Researcher: The target is TssJ, a lipoprotein of the bacterial type VI secretion system, and the binder is a nanobody.

Target sequence: MLPTSLIKTMRWLMPFIAISLTGCGVAQSVTDGTKSAFNSVFYKKIKILHLDFTARETLNIDARENNPLSEPVVVRVYQLKDRKIFDKTVYMQLLQDDSSILKDDMLASRDVVVKPGGDASLDMPMEEAAQFVAVVGLFRHPDEVNSTWKQVIKRSDLDPDKPRTLEAGENHLTLQPLKDN

Starting nanobody: QVQLVESGGGLVQAGGSLRLSCAASGRTLRNYTVGWFRQAPGKEREFVAAINLIIGSTYYADSVKGRFTISRDNAKNTVYLQMNSLKPEDTAVYYCAAGLLLYRGSFDEDKYDYWGQGTQVTVSS

A model of the two together, with the target as the first chain:
Amino acid sequence: MLPTSLIKTMRWLMPFIAISLTGCGVAQSVTDGTKSAFNSVFYKKIKILHLDFTARETLNIDARENNPLSEPVVVRVYQLKDRKIFDKTVYMQLLQDDSSILKDDMLASRDVVVKPGGDASLDMPMEEAAQFVAVVGLFRHPDEVNSTWKQVIKRSDLDPDKPRTLEAGENHLTLQPLKDN
Amino acid sequence: QVQLVESGGGLVQAGGSLRLSCAASGRTLRNYTVGWFRQAPGKEREFVAAINLIIGSTYYADSVKGRFTISRDNAKNTVYLQMNSLKPEDTAVYYCAAGLLLYRGSFDEDKYDYWGQGTQVTVSS
Repeated sequence: MLPTSLIKTMRWLMPFIAISLTGCGVAQSVTDGTKSAFNSVFYKKIKILHLDFTARETLNIDARENNPLSEPVVVRVYQLKDRKIFDKTVYMQLLQDDSSILKDDMLASRDVVVKPGGDASLDMPMEEAAQFVAVVGLFRHPDEVNSTWKQVIKRSDLDPDKPRTLEAGENHLTLQPLKDN
Repeated sequence: QVQLVESGGGLVQAGGSLRLSCAASGRTLRNYTVGWFRQAPGKEREFVAAINLIIGSTYYADSVKGRFTISRDNAKNTVYLQMNSLKPEDTAVYYCAAGLLLYRGSFDEDKYDYWGQGTQVTVSS
């Protein structure tokens, strides 16, 4: 036979337990532990994002011109929280206002110039919240049919011991496959 | 859209100086080359100077090299043309233009996507 004081205590504790469950201690601990375990399972620790770039001799041309000349290409690298807006963004929109279009997703950006037949490297701090690395070639006349003016690398595919290389061509970027396996 | 507005034109005596401004609105010039062109009465429009705003490289027509200097103020989204030692043959309407990443093509007016309305520069003898 349950005493009436236990029933009153349980009714009083129910609001108190609800307040305690919304309190910081238990919710923080569970949330923090879940985030920590998630990060440990999916990502190698990366403090510095390193990318290599190489370019063809025929680089950044407009084949519609009578005498298309190779030009340097600017490669713009973004660190993003989410790729959905970037994937849907068309070339001219990105050129016009990448900060506004990507404002909610963009954590960092960096430019590098790649010359015809040349090489370049990029080092930048790796943002903890970054889930994707987006790479854009600022081509004069990009391959918009196949959208190869841009490339996206998942954070989970990055390995600090196996930096990725992108090749720039006439109007496109190619993410080179990993050499070592 | 990039909108370009020139200012700073006027009348000046030979040997004098003027500074032209090209203020851009609507979008940043971050990804653009800005060029200055000029057209004298009865002549074709000709290249004067350009600056690539990503890398900061500058280009000049031989007729103005050493007398004109192109520069920028990124905070104001503005490009300047400082014109020194002006000659009567510098008399023209001066236009600024913006085009995407023009290195070797910076002298070719057909490569520029956006144009200002022009500002008159008159150099008296």

Where is the site?

Modeller: It spans a helical stretch of the target from Y91 to D98, strands carrying V74, R76, D111 and V113, and loops carrying E71, P72, L138 and R140. Numbering is sequential along each chain, with no antibody scheme. Every structure and outcome here comes from a prediction model, without any lab measurement.

Researcher: The first mutant is Y103->H, in the binder's CDR3. How do you rate it?

Modeller: Harmful to predicted binding. Tyrosine rests against target E71 and P72, whereas histidine only grazes target R140. The smaller ring probably covers that loop less well. Binder K111 also loses its salt bridge to target E65.

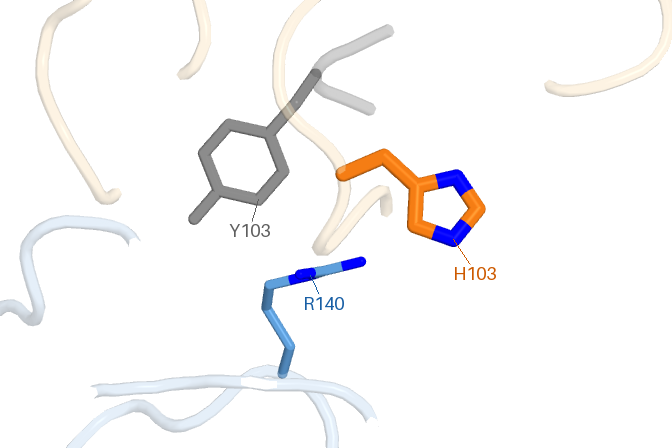
Y103->H near target R140, with the old side chain gray, the new one orange and target residues blue. Here and below, any dashes link polar atoms that lie close in one sampled model; the discussion ignores those that don't recur across predictions.

Researcher: Do R30->Y in CDR1 and I54->L in CDR2 together make a better or a worse binder?

Modeller: A far worse one, by prediction. In the starting design, R30 lies along target R76 and forms a salt bridge with target D98, while I54 touches target V74. The mutant has no reliable placement, so I can't describe new contacts or separate the two mutations.

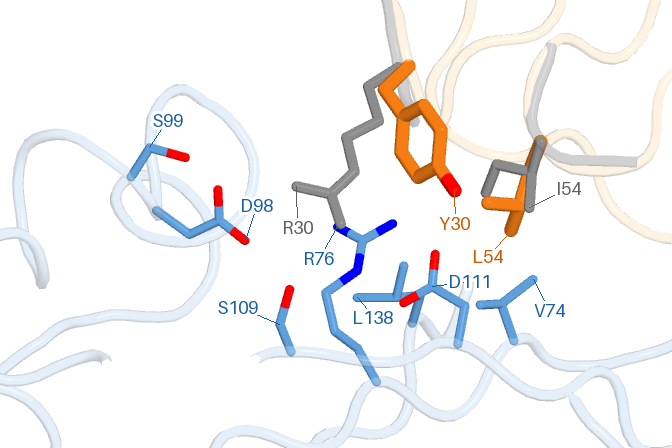
R30->Y and I54->L, overlaid on the earlier pose near target V74, R76 and D98.

Researcher: Which way does affinity move with N31->S in CDR1 plus Y103->Q?

Modeller: Sharply downward in the prediction. Binder N31 hydrogen-bonds to target R76 and the backbone of target L95, and it leans on L95 too. The mutant shortens that side chain, removes the ring at 103 and finds no dependable pose. Either change could be responsible.

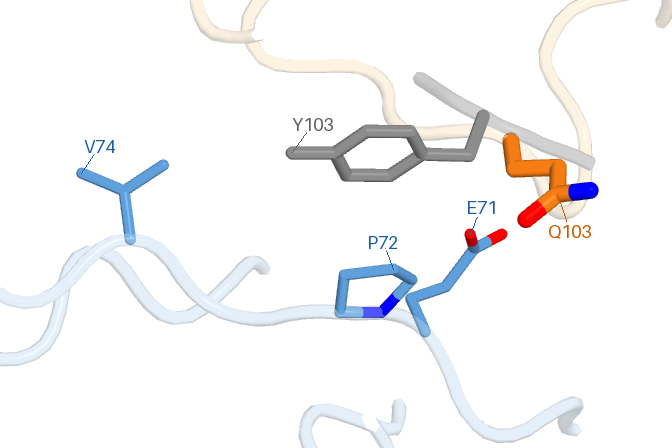
Y103->Q, overlaid on the earlier pose near target E71, P72 and V74.

Researcher: How does N31->S alone fare against the best design so far?

Modeller: It is predicted to fare far worse, again without a trustworthy pose, so this mutation is damaging by itself. Asparagine's amide can donate and accept hydrogen bonds at once. Serine is probably too short to link target R76 and the L95 backbone in the same way.

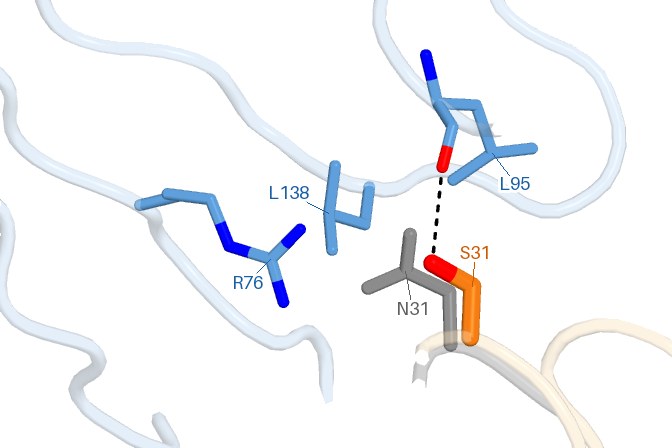
N31->S beside target R76, L95 and L138.

Researcher: Does I54->K improve, impair or maintain binding?

Modeller: It likely maintains predicted binding. Lysine keeps the contact with target V74, extends to V113 and forms a salt bridge with D111. Binder L100 and L101 find new contacts too. However, L101 leaves target L138, R30 loses its bridge to target D98, and N31 loses its bond to the target backbone. Gains and losses seem to cancel, and the starting design stays.

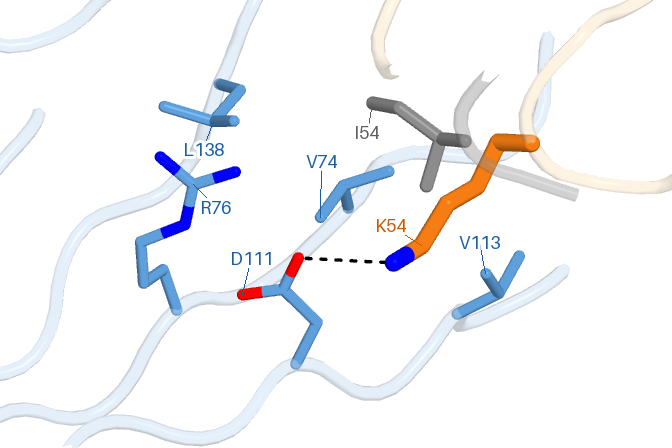
I54->K beside target V74, D111 and V113.

Researcher: Rate Y103->N together with R104->T, both in CDR3.

Modeller: Harmful, the model suggests. Asparagine hydrogen-bonds to target E71 but gives up tyrosine's contact with P72. Binder R104 bonds to target E71 and the S70 backbone, whereas threonine hardly reaches E71. The bridge from binder K111 to target E65 goes as well. The new hydrogen bond apparently can't cover these losses, though neither mutation is isolated.

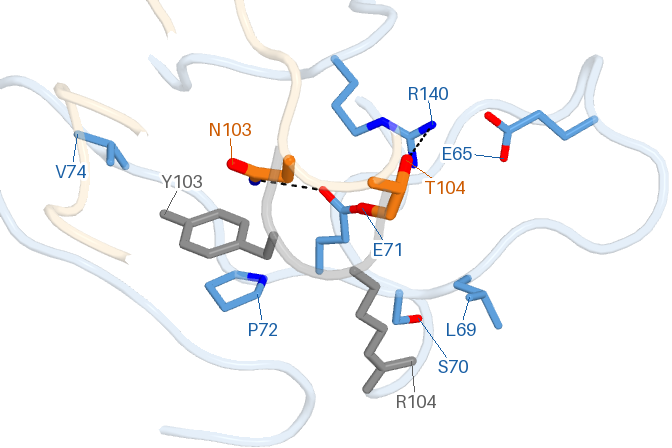
Y103->N and R104->T beside target S70, E71 and P72.

Researcher: Is the binder better or worse with R30->Y and R104->M?

Modeller: Worse, as computed. Y30 lies against target R76 and hydrogen-bonds to it, but has no charge for a salt bridge with D98. M104 keeps the backbone bond to target E71 and touches P72, while losing the bond to S70. Binder Y103 also slips off E71. The cost could come from either position.

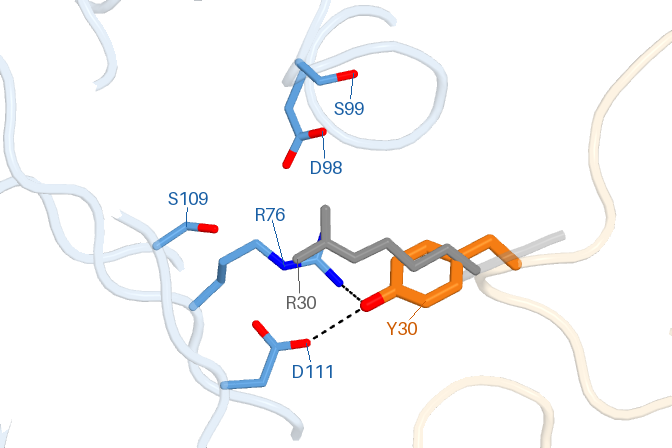
R30->Y beside target R76 and D98.

Researcher: Where does affinity go with R30->I?

Modeller: Steeply downward, by prediction, and the binder has no convincing pose. Arginine sits close to target R76, a like charge, so removing it might look attractive. But its long side chain also reaches the acidic target D98, and a short, branched hydrocarbon can't replace that pairing.

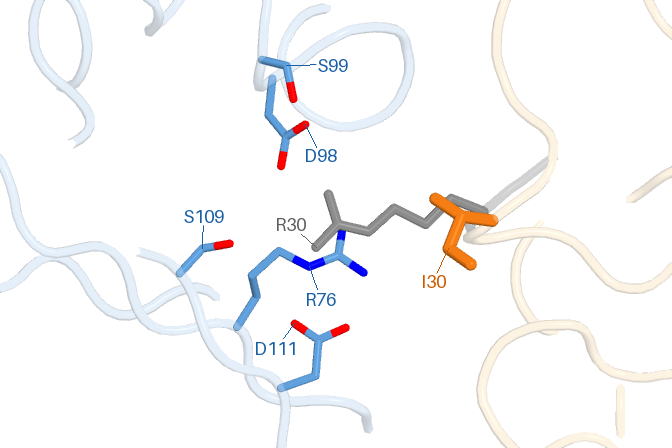
R30->I, overlaid on the earlier pose near target R76, D98 and D111.

Researcher: How does R30->V fare?

Modeller: It fares worse in the model. A pose survives, and binder Y103 gains a contact with target V74, but valine makes no lasting contact with the target. This again suggests that position 30 needs reach and charge. The contacts don't explain why valine costs less than isoleucine.

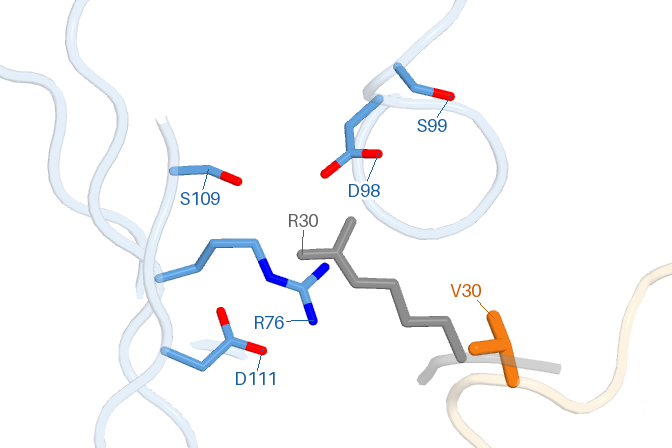
R30->V near target R76, D98 and D111.

Researcher: Estimate the effect of N52->S in CDR2 combined with R104->G.

Modeller: It likely improves predicted binding, and this mutant becomes the best design so far. Position 52 has no steady hold on the target before or after, and glycine gives up arginine's contacts with target S70 and E71. The visible gain lies elsewhere, in a salt bridge from binder R30 to target D111. Glycine may let CDR3 settle differently, but I can't credit either mutation alone.

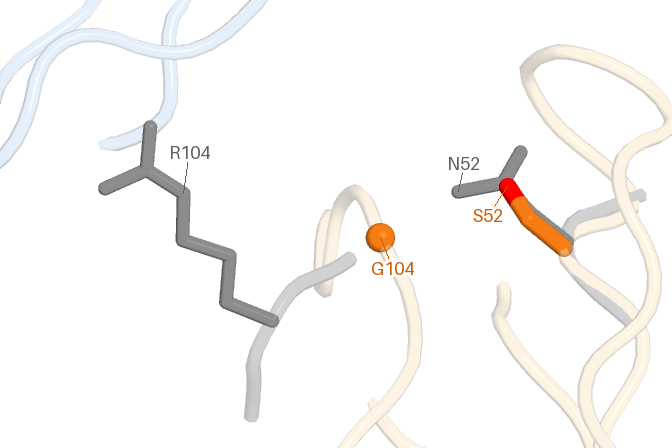
N52->S and R104->G, with the old binder overlaid on the new pose and no target residue close enough to draw.

Researcher: On that background, how do you rate I54->L?

Modeller: Beneficial to predicted binding, so it is carried forward. Leucine touches target V74 as isoleucine does, and binder Y103 now reaches V74 as well. Moving the branch further from the backbone may let the two fit together around that valine. The same mutation appears in the earlier poor pairing with R30->Y, which shows how little a double mutant says about each half.

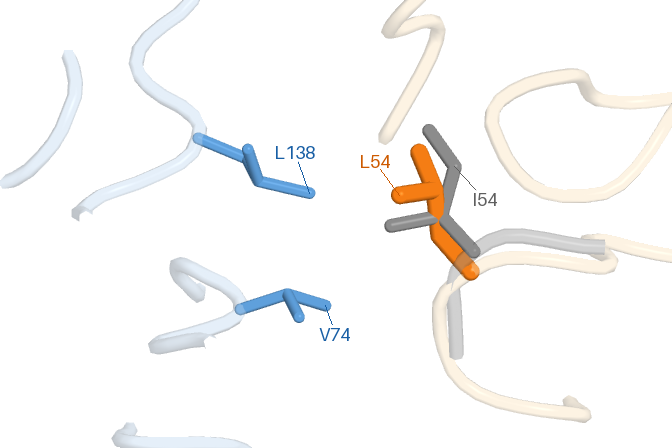
I54->L beside target V74 and L138.

Researcher: Do N31->Y and Y103->M make a better or a worse binder?

Modeller: A far worse one in the prediction. In the best design so far, Y103 contacts target E71 through V74 and R140, and hydrogen-bonds to the backbone of V74 and L138. Methionine keeps only the packing on P72 and V74. Y31 still bonds to target R76 and touches L95 and L138, but loses the L95 backbone bond. The pose shifts, pulling binder R27 off target Q96 and binder R30 off target R76 and D111. Both mutations remove backbone hydrogen bonds, so both may contribute.

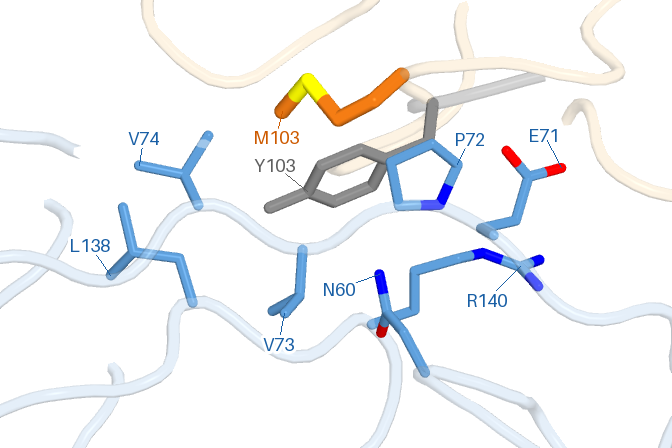
Y103->M beside target P72, V74, L138 and R140.

Researcher: Which direction does affinity take with D110->G in CDR3?

Modeller: It is predicted to stay about where it is. Neither aspartate nor glycine makes a persistent contact with the target, which fits a position outside the interface. The design keeps D110.

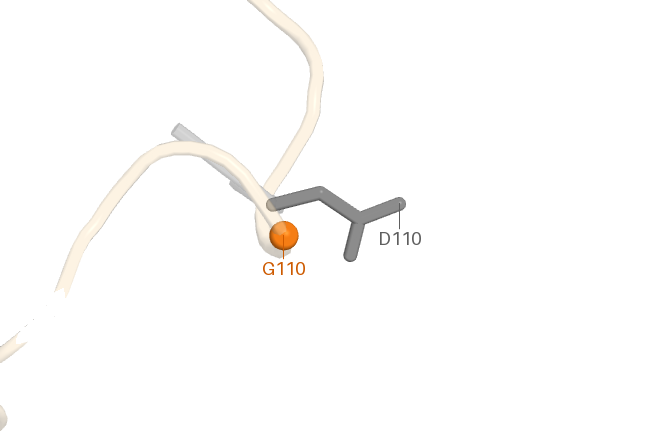
D110->G, with no target residue close enough to draw.

Researcher: How does I55->P in CDR2 compare with the best design so far?

Modeller: It is predicted to fare better and takes over as the best design so far. Isoleucine rests on target V113, which proline only brushes. Neighbouring binder L54, though, moves from target V74 onto P72 and V113. Binder K111 loses its bridge to target E65, but also leaves the like charge of target R140. Proline restricts the backbone, so it may help by shaping the loop that presents L54.

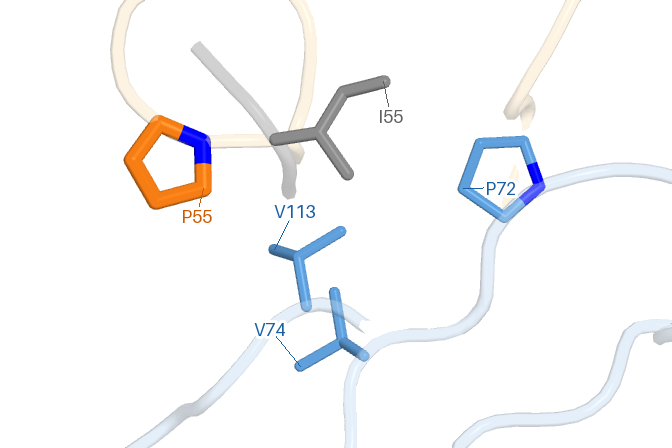
I55->P near target P72, V74 and V113.

Researcher: Do L100->R and L101->V in CDR3 improve, impair or maintain binding?

Modeller: They likely impair it, by a large predicted margin. Binder L100 lies on target M92 and L95, and binder L101 on target Y91, L95 and L138, forming a hydrophobic cluster. Arginine keeps the contacts at 100 but brings a charge to a greasy surface. The shorter valine loses touch with the target. Either could plausibly hurt, and their shares are unknown.

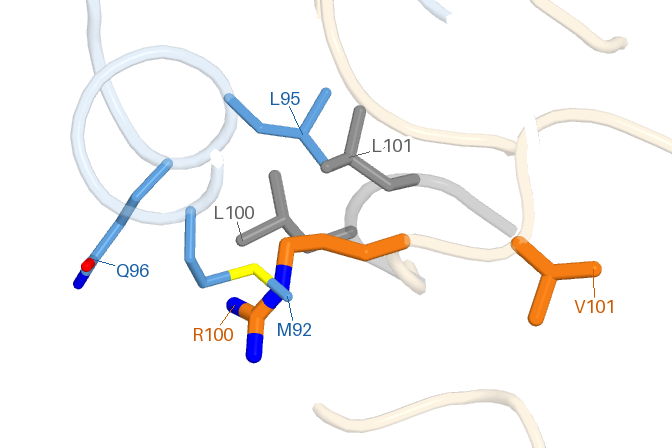
L100->R and L101->V near target M92, L95 and Q96, with the old binder overlaid on the new pose.

Researcher: Rate Y103->A.

Modeller: Very harmful to predicted binding. Tyrosine by now contacts target N60, E71 through V74, and R140. Alanine retains only E71 and P72, with a backbone bond to E71, and the hydrogen bonds to target V74 and L138 vanish. Binder K111 regains its bridge to target E65, but that doesn't compensate. This single change suggests that the large ring and its hydroxyl anchor the interface.

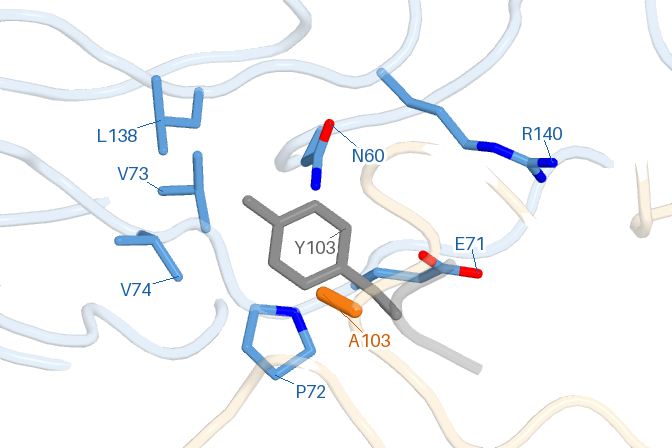
Y103->A beside target E71, P72, V74, L138 and R140.

Researcher: Is the binder better or worse with R27->S in CDR1?

Modeller: Neither, as its predicted binding stays comparable. Serine touches target Q96 as arginine does and adds a hydrogen bond to its backbone, as does the backbone of binder T28. The extra bonds bring no clear gain, perhaps because they compete with water at the rim of the site. R27 stays.

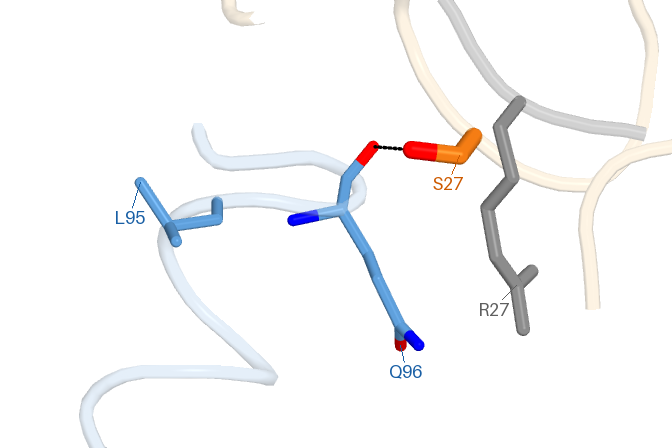
R27->S beside target L95 and Q96.

Researcher: Which way does affinity move with R30->K?

Modeller: It stays about level in the prediction. Lysine keeps the salt bridge to target D98, while giving up the bridge to D111 and the packing against R76. Set beside the uncharged replacements, that suggests a long, positive side chain is what matters most here. The design keeps R30.

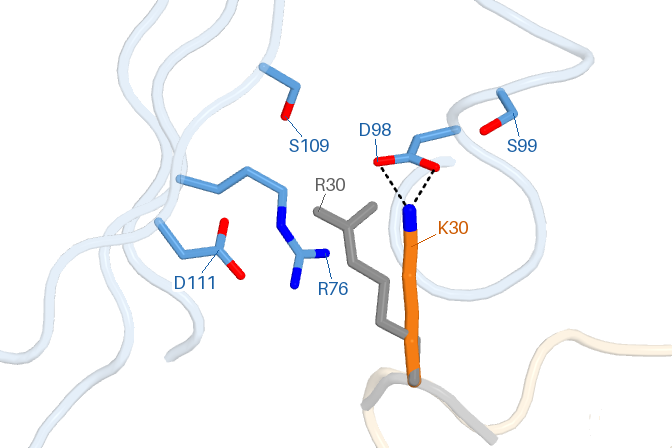
R30->K beside target R76, D98 and D111.

Researcher: Which design is best overall?

Modeller: The one carrying N52->S, I54->L, I55->P and R104->G. Its predicted binding is far better than that of the starting design, and its interface is modelled with confidence.

Final nanobody: QVQLVESGGGLVQAGGSLRLSCAASGRTLRNYTVGWFRQAPGKEREFVAAISLLPGSTYYADSVKGRFTISRDNAKNTVYLQMNSLKPEDTAVYYCAAGLLLYGGSFDEDKYDYWGQGTQVTVSS

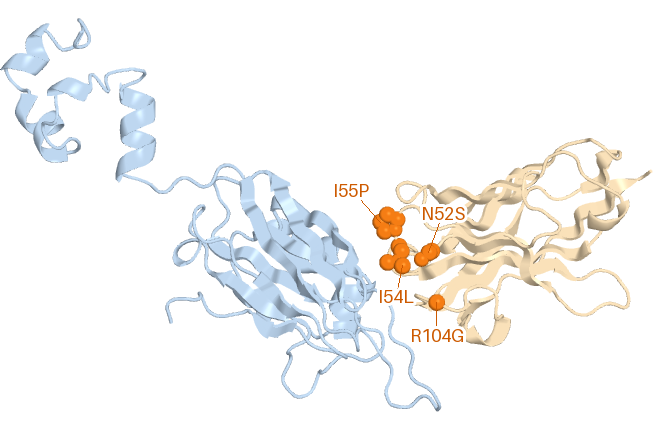
The final complex, with the target pale blue, the binder pale orange and side chains that differ from the start as orange spheres.

Researcher: So what does this target want from a binder?

Modeller: In CDR3, the predictions favor tyrosine at 103, spread over target E71 to V74 and hydrogen-bonded to the target backbone. They also favor keeping leucines at 100 and 101 against target Y91, M92, L95 and L138, though that evidence comes from changing both together.

In CDR1, they favor asparagine at 31, linking target R76 to the L95 backbone, and arginine or lysine at 30 to reach target D98. In CDR2, they favor leucine at 54 on target P72 and V113, with proline beside it. Binder positions 27 and 110 tolerate the changes tried, and the arginine at 104 appears dispensable, at least alongside N52->S.

The predictions argue against replacing Y103 or N31, removing the positive charge at 30, or disrupting the leucine pair. They also warn against choosing a mutation just because it adds a salt bridge or hydrogen bond, since that helps little if the existing anchors slip.